The target is the bacterial ribonuclease VapC: MIAVDTHALIWWVTGEAAKLSPAGKRALDSELLGGKVYVSSITAWEIAILVTRGRIELAIDPLRWLAIVGRIEAVEFVPIDNEIAVRSTHLGDGFHKDPADRFIVAMCMKMGVPLVTADDKIRRYPHVTTIW

The starting design is a 66-residue minibinder: MEEFLKLLKKYAESEEEYKRLVEIFKRELEKSGGDVDAALYEVVKEAKSRRLAKELLKFFKYKEFN

Backbone model:
Amino acid sequence: MIAVDTHALIWWVTGEAAKLSPAGKRALDSELLGGKVYVSSITAWEIAILVTRGRIELAIDPLRWLAIVGRIEAVEFVPIDNEIAVRSTHLGDGFHKDPADRFIVAMCMKMGVPLVTADDKIRRYPHVTTIW
Amino acid sequence: MEEFLKLLKKYAESEEEYKRLVEIFKRELEKSGGDVDAALYEVVKEAKSRRLAKELLKFFKYKEFN
Repeated sequence: MIAVDTHALIWWVTGEAAKLSPAGKRALDSELLGGKVYVSSITAWEIAILVTRGRIELAIDPLRWLAIVGRIEAVEFVPIDNEIAVRSTHLGDGFHKDPADRFIVAMCMKMGVPLVTADDKIRRYPHVTTIW
Repeated sequence: MEEFLKLLKKYAESEEEYKRLVEIFKRELEKSGGDVDAALYEVVKEAKSRRLAKELLKFFKYKEFN
């Protein structure tokens, strides 16, 4: 069981394989065989914002696009519950302020799973195992 | 187009499902006046195989800007 952040999820499902590290791609693909890939609900918000701001373009509206992602066998969306929300504020002095990154990392800590991410700021955080 | 049909054949649960998904694609493509993404969405929605969803997502148009 692993988690994935927003950009790694997009690259994994759209076939942008050159943007994924080999280790990240292998980790995600291996979960398709009876495993789990956790996706924070904050990723849905991030994708909608990326579309609204013109940073990405999707062929269909974000809600339908996310519904297709949710049909992937291993994929499970994880809501931001009270535990994740509170944990996201207690990540320590060294963690940066991005709320989405905080929610994703807090989810990983709650679930006890490594995170597939290219983000160097997250990869430097000592309290979550990252794959890249 | 050949890659799309090959993926449907590879990941459809049966020959019957493969033929059904091809019919859905053709029908929705005609209904939408050639909107490939609309037709793809309907195929993914109707597919019994959940592995098809991951493989078919790469056929949707996607652009990243920077």

The site on VapC has a largely hydrophobic helical face, including W12, V13, W65, I68, V69 and I72, with R71 and E73 at one end. Beside it runs an exposed stretch of backbone from R55 to A59. The binder sets its third and fourth helices against the helical face and pairs its C-terminal strand with that backbone. All structures and outcomes here are computed predictions, and none comes from an experiment.

The predicted effect of R50→F is that binding gets weaker. The binder's R50 sits in a loop, hydrogen bonding to the backbone of target G70 and R71 and lying against R71 and E73. A phenylalanine side chain cannot donate those bonds, which may be the problem, although the mutant cannot be placed reliably enough to check.

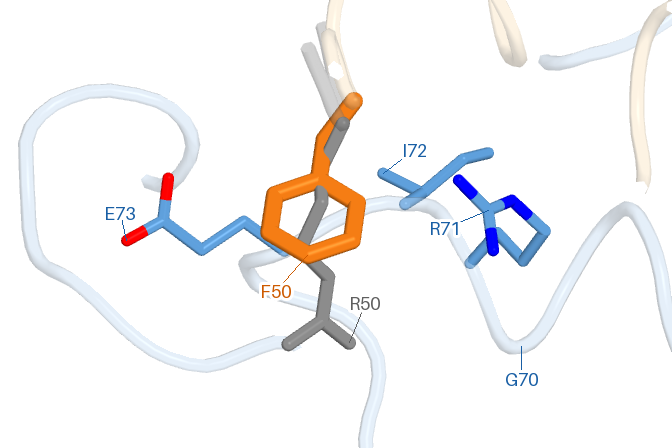
R50→F near target G70, R71, I72 and E73, with the old side chain gray, the new one orange and target residues blue. Throughout, dashed lines are the polar contacts of just the one model drawn; only those that persist from model to model count as bonds in the text.

When introduced into this binder, K63→P is predicted to impair binding severely. The binder's K63 belongs to the strand and shares a backbone hydrogen bond with target E57. Proline has no amide hydrogen and restricts the backbone, so it probably disrupts the pairing. No dependable bound structure emerges.

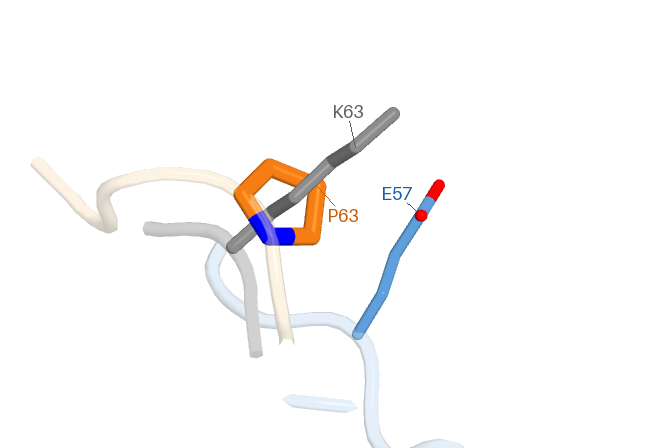
K63→P beside target E57.

The D37→F mutant is expected to bind less avidly than the starting design, which is still the best design so far. The binder's D37, in helix 3, rests against target A59. A bulky ring may not fit there, but the mutant's position on the target is too uncertain to show a clash.

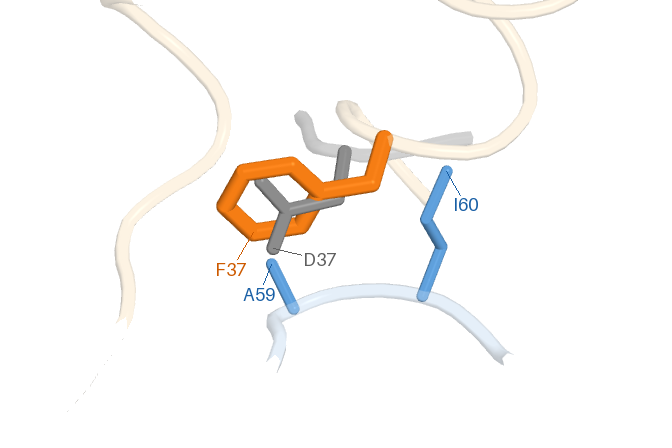
D37→F near target A59 and I60.

The predicted effect of V44→A + Y62→F is stronger binding, and both changes are kept. In helix 3, alanine preserves valine's contact with target I68 and its backbone hydrogen bond to R71. On the strand, phenylalanine meets the same target residues as tyrosine: I10, T14, E16, I56 and L58. Dropping a hydroxyl may suit that partly hydrophobic pocket, but the unchanged contacts do not explain the gain, and neither change is tested alone.

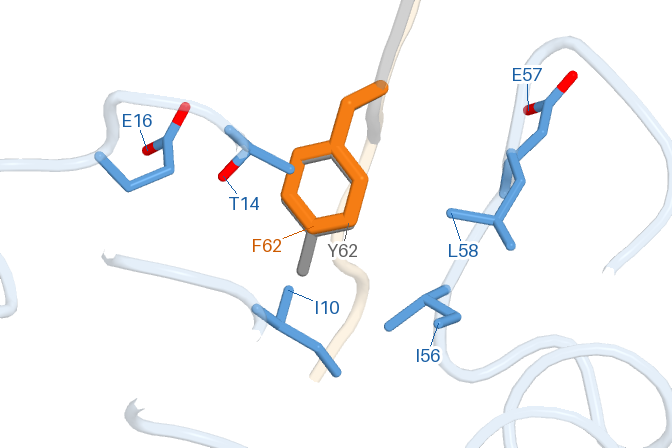
Y62→F among target I10, T14, E16, I56 and L58.

Introducing D37→M + K58→L is predicted to impair binding greatly. Beforehand, the binder's D37 touches target A59, and its K58, in helix 4, touches target G15. Both changes put a hydrophobic side chain where a charged one meets a target loop. That may be a poor match, but without a trustworthy model of the complex the cause stays open.

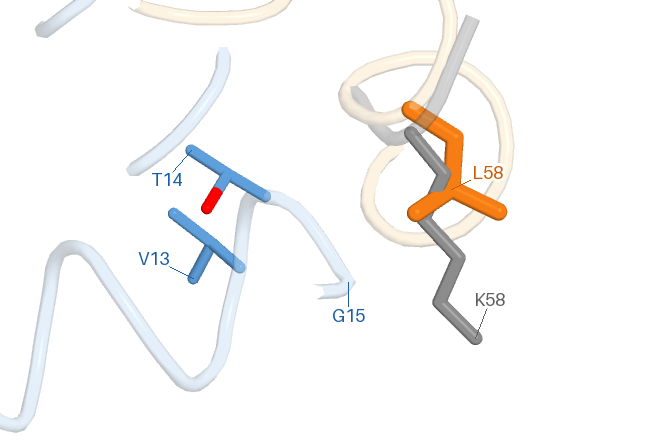
K58→L near target V13, T14 and G15.

The R50→K mutant is expected to bind about as well as the best design so far, and it is not adopted. The binder's R50 now hydrogen bonds to the backbone of target R71, I72 and E73, whereas lysine keeps only the contact with E73. Those bonds therefore look dispensable. Taken with the phenylalanine result, this suggests that a flexible, positively charged side chain is what suits this loop.

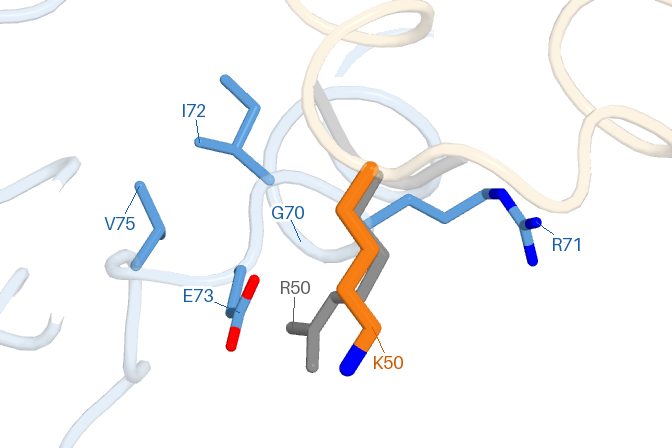
R50→K near target G70, R71, I72 and E73.

The computed effect of L57→V + F60→Y is much weaker binding. The binder's L57 reaches from helix 4 into a patch formed by target V13, W65, I68 and V69, while its F60, in the following loop, covers target A59, I60 and I68. Valine is shorter and less favorable in a helix, and tyrosine brings a hydroxyl to a nonpolar surface. Either could be responsible, and the mutant has no well-defined binding mode.

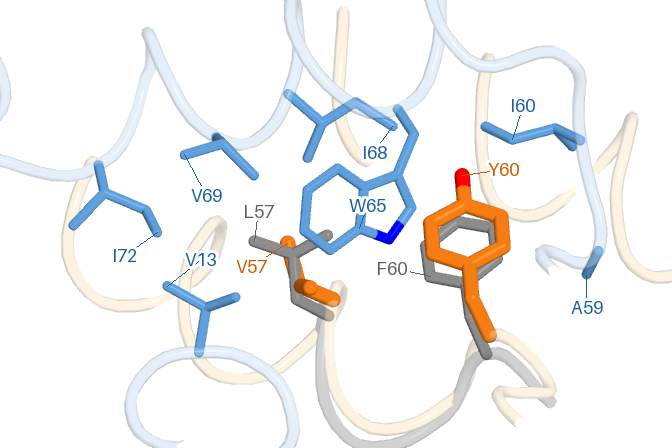
L57→V + F60→Y against target V13, A59, I60, W65, I68 and V69.

In this binder, F65→Y is predicted to have little effect on binding, so phenylalanine stays. Just past the strand, either residue lies against target R55 and makes a backbone hydrogen bond with it. Tyrosine gives up contact with target I56 and gains a hydrogen bond to E57, while the binder's R50 picks up a salt bridge with target E73. The gains and the loss may roughly cancel.

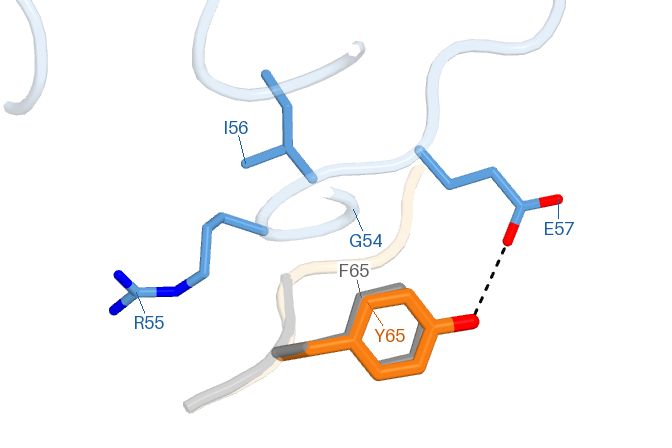
F65→Y beside target G54, R55, I56 and E57.

The K54→R + E64→A mutant is expected to bind much as the best design so far does, and neither change is kept. In helix 4, arginine retains lysine's contacts with target L32 and I72, loses W12 and adds a salt bridge with E73. On the strand, alanine loses glutamate's hydrogen bond to target W11 and salt bridge with K19, and only grazes R55 and I56. One change might offset the other, or both might matter little.

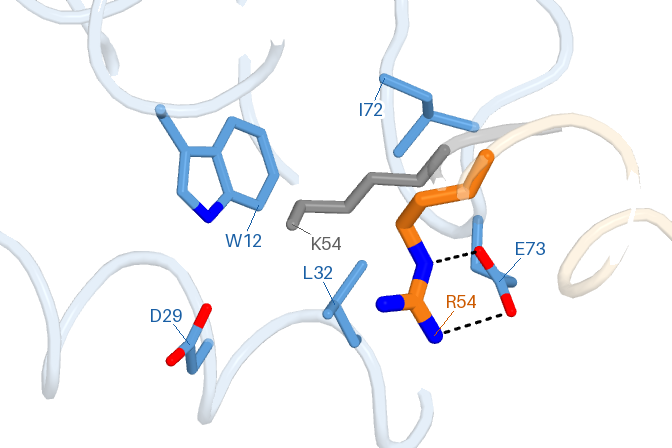
K54→R near target W12, L32, I72 and E73.

The predicted effect of A53→P is that binding gets stronger, and it is carried forward. The binder's A53 contacts target R71, while proline only brushes target I72 in this model, so direct contacts do not account for the gain. The position is near the start of helix 4, where proline is often well tolerated and may help hold the backbone in its bound shape.

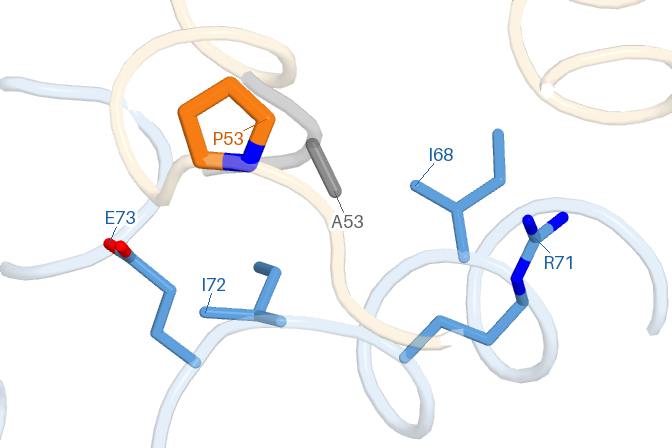
A53→P near target I68, R71, I72 and E73.

When introduced together, L52→I + F65→E are expected to impair binding badly. The binder's L52, in helix 4, touches target R71 and makes backbone hydrogen bonds with R71 and E73, but isoleucine holds no consistent contact. Its branching close to the backbone may disturb the start of the helix. Glutamate at 65 keeps the interactions with target R55 but loses the ring's contacts with I56 and E57, and it may also repel E57. The damage could come from either site.

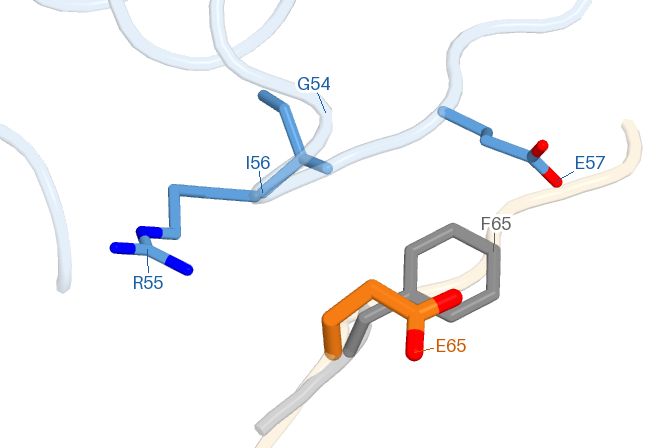
F65→E beside target R55, I56 and E57.

The K54→Y mutant is predicted to bind more avidly, and it becomes the best design so far. Lysine touches target W12, L32 and I72 and hydrogen bonds to the W12 backbone. Tyrosine keeps those neighbors and hydrogen bonds to target W12 and D29, while the binder's K58 gains bonds to the backbone of target W12 and V13. The ring plausibly covers this hydrophobic surface better than lysine does, while still offering a polar tip.

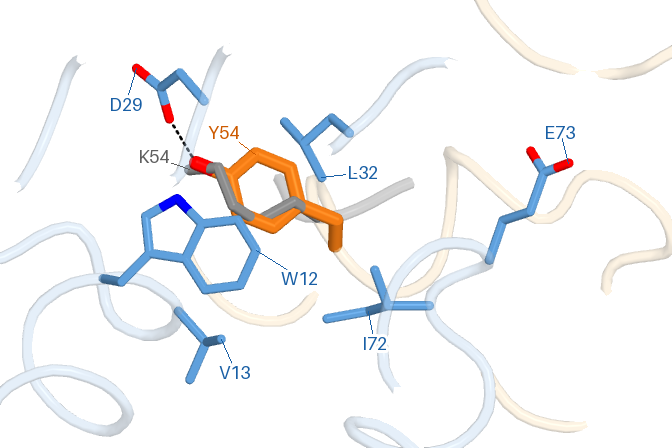
K54→Y among target W12, V13, D29, L32 and I72.

The expected effect of Y41→S + K58→I is far weaker binding. The binder's Y41, in helix 3, spans target I60, R64 and I68, a surface serine is too small to cover. Isoleucine at 58 has no amino group to offer the backbone of target W12 and V13. Both losses are plausible causes, though no reliable complex is predicted to tell them apart.

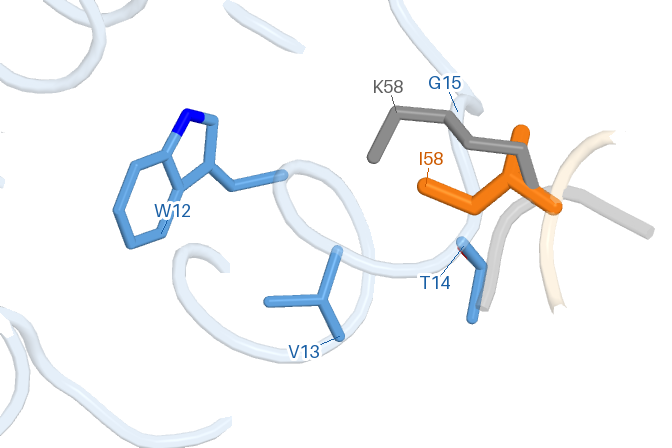
K58→I near target W12, V13, T14 and G15, with the mutant laid onto the earlier design's pose.

Introducing D37→N + F62→L is predicted to impair binding sharply. Asparagine only skims target A59 and I60, where aspartate rests on A59. Leucine at 62 still reaches target I10, T14 and I56 but loses E16 and L58. Elsewhere, binder Y41 leaves target I60, binder K58 loses its bond to target W12, and binder K61 loses its backbone bond to target A59. An underfilled pocket may be loosening the strand, though the changes are not separated here.

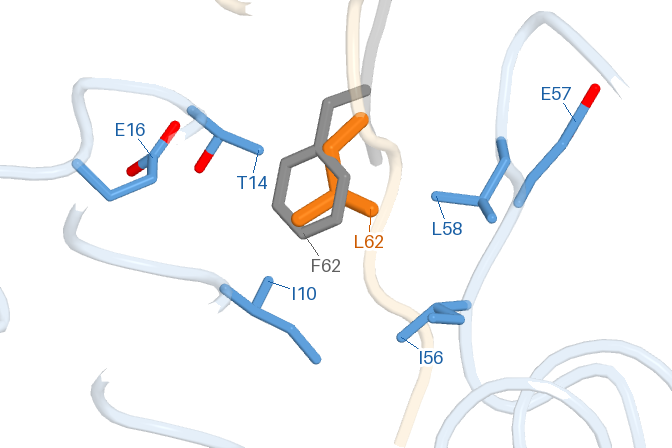
F62→L among target I10, T14, E16, I56 and L58.

The F65→Y mutant, now made with P53 and Y54 in the binder, is expected to bind about as avidly as the best design so far. Tyrosine again keeps the interactions with target R55, loses I56 and hydrogen bonds to E57. An exposed hydrogen bond competes with water, which may be why it adds so little. Phenylalanine is retained.

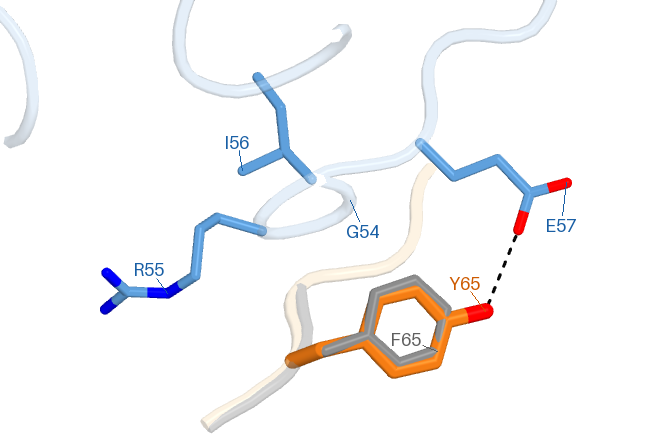
F65→Y alongside target R55, I56 and E57.

The computed effect of L57→E is that binding gets much weaker. Glutamate still touches target V13 and I68 and even hydrogen bonds to W65, but leucine's packing against W65 and V69 is gone. Binder Y54 also loses its bond to target W12, and binder F60 comes away from target I68. Burying a charge in this hydrophobic patch probably costs far more than the new bond returns.

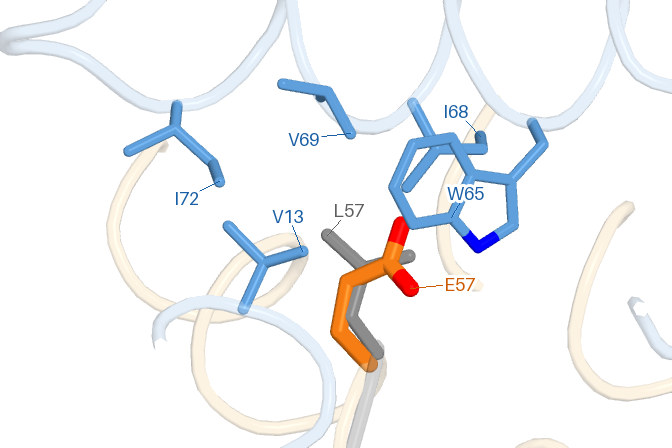
L57→E against target V13, W65, I68 and V69.

When introduced into this binder, D37→N + K45→M are predicted to improve binding, and both are kept. In helix 3, K45 hardly reaches target R71, whereas methionine lies across A67, I68 and R71 and makes a backbone hydrogen bond to R71. Binder N37 only lightly touches target A59 and I60, and binder Y54 gains contact with target V13. The contact of binder Y41 with target I60 and the bond from binder K58 to target W12 disappear again, so neither seems essential. Methionine's added packing is an attractive explanation, but it is not tested alone. Since N37 is tolerated here, F62→L is the likelier cause of the earlier drop.

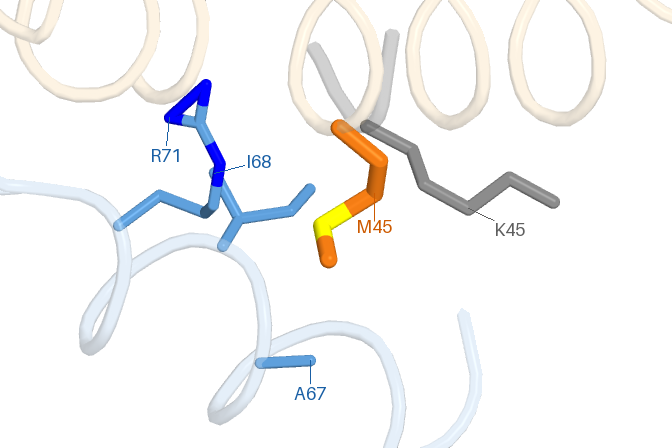
K45→M against target A67, I68 and R71.

That mutant is the best design overall. It carries D37→N + V44→A + K45→M + A53→P + K54→Y + Y62→F and is predicted to bind far better than the starting design.

Its sequence is: MEEFLKLLKKYAESEEEYKRLVEIFKRELEKSGGDVNAALYEVAMEAKSRRLPYELLKFFKFKEFN

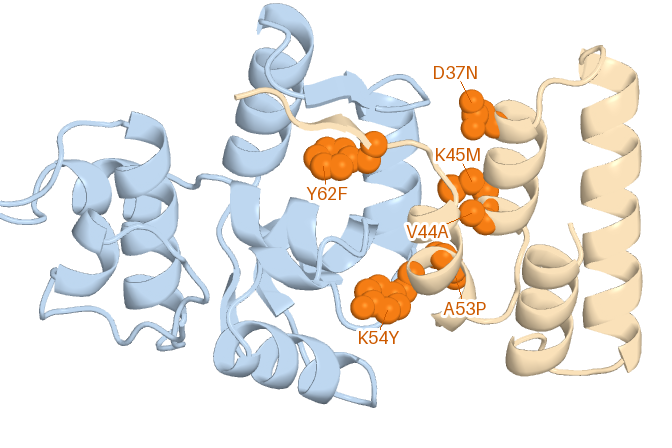
The whole final complex, with the target pale blue, the binder pale orange and side chains that differ from the start shown as orange spheres.

For this target, the predictions favor hydrophobic coverage of the helical face. On the binder, that means leucine at 57 in the patch around target V13, W65 and V69, and tyrosine at 54 against target W12 and L32. The binder's Y41, A44, M45 and F60 gather around target I68, and proline suits position 53 near the start of helix 4.

They also favor intact backbone pairing from binder K61, K63 and F65 to target A59, E57 and R55, with an aromatic ring at binder position 62 filling the adjacent pocket. Phenylalanine and tyrosine serve about equally at 65. At the binder's edges, arginine or lysine suits 50, and lysine is the safer choice at 58, although its replacements appear only in pairs.

The clearest things to avoid in the binder are a negative charge at 57, proline at 63 and phenylalanine at 37 or 50. Smaller side chains at 41, 57 or 62, isoleucine at 52 and glutamate at 65 also look risky, with the caution that each comes with a second change.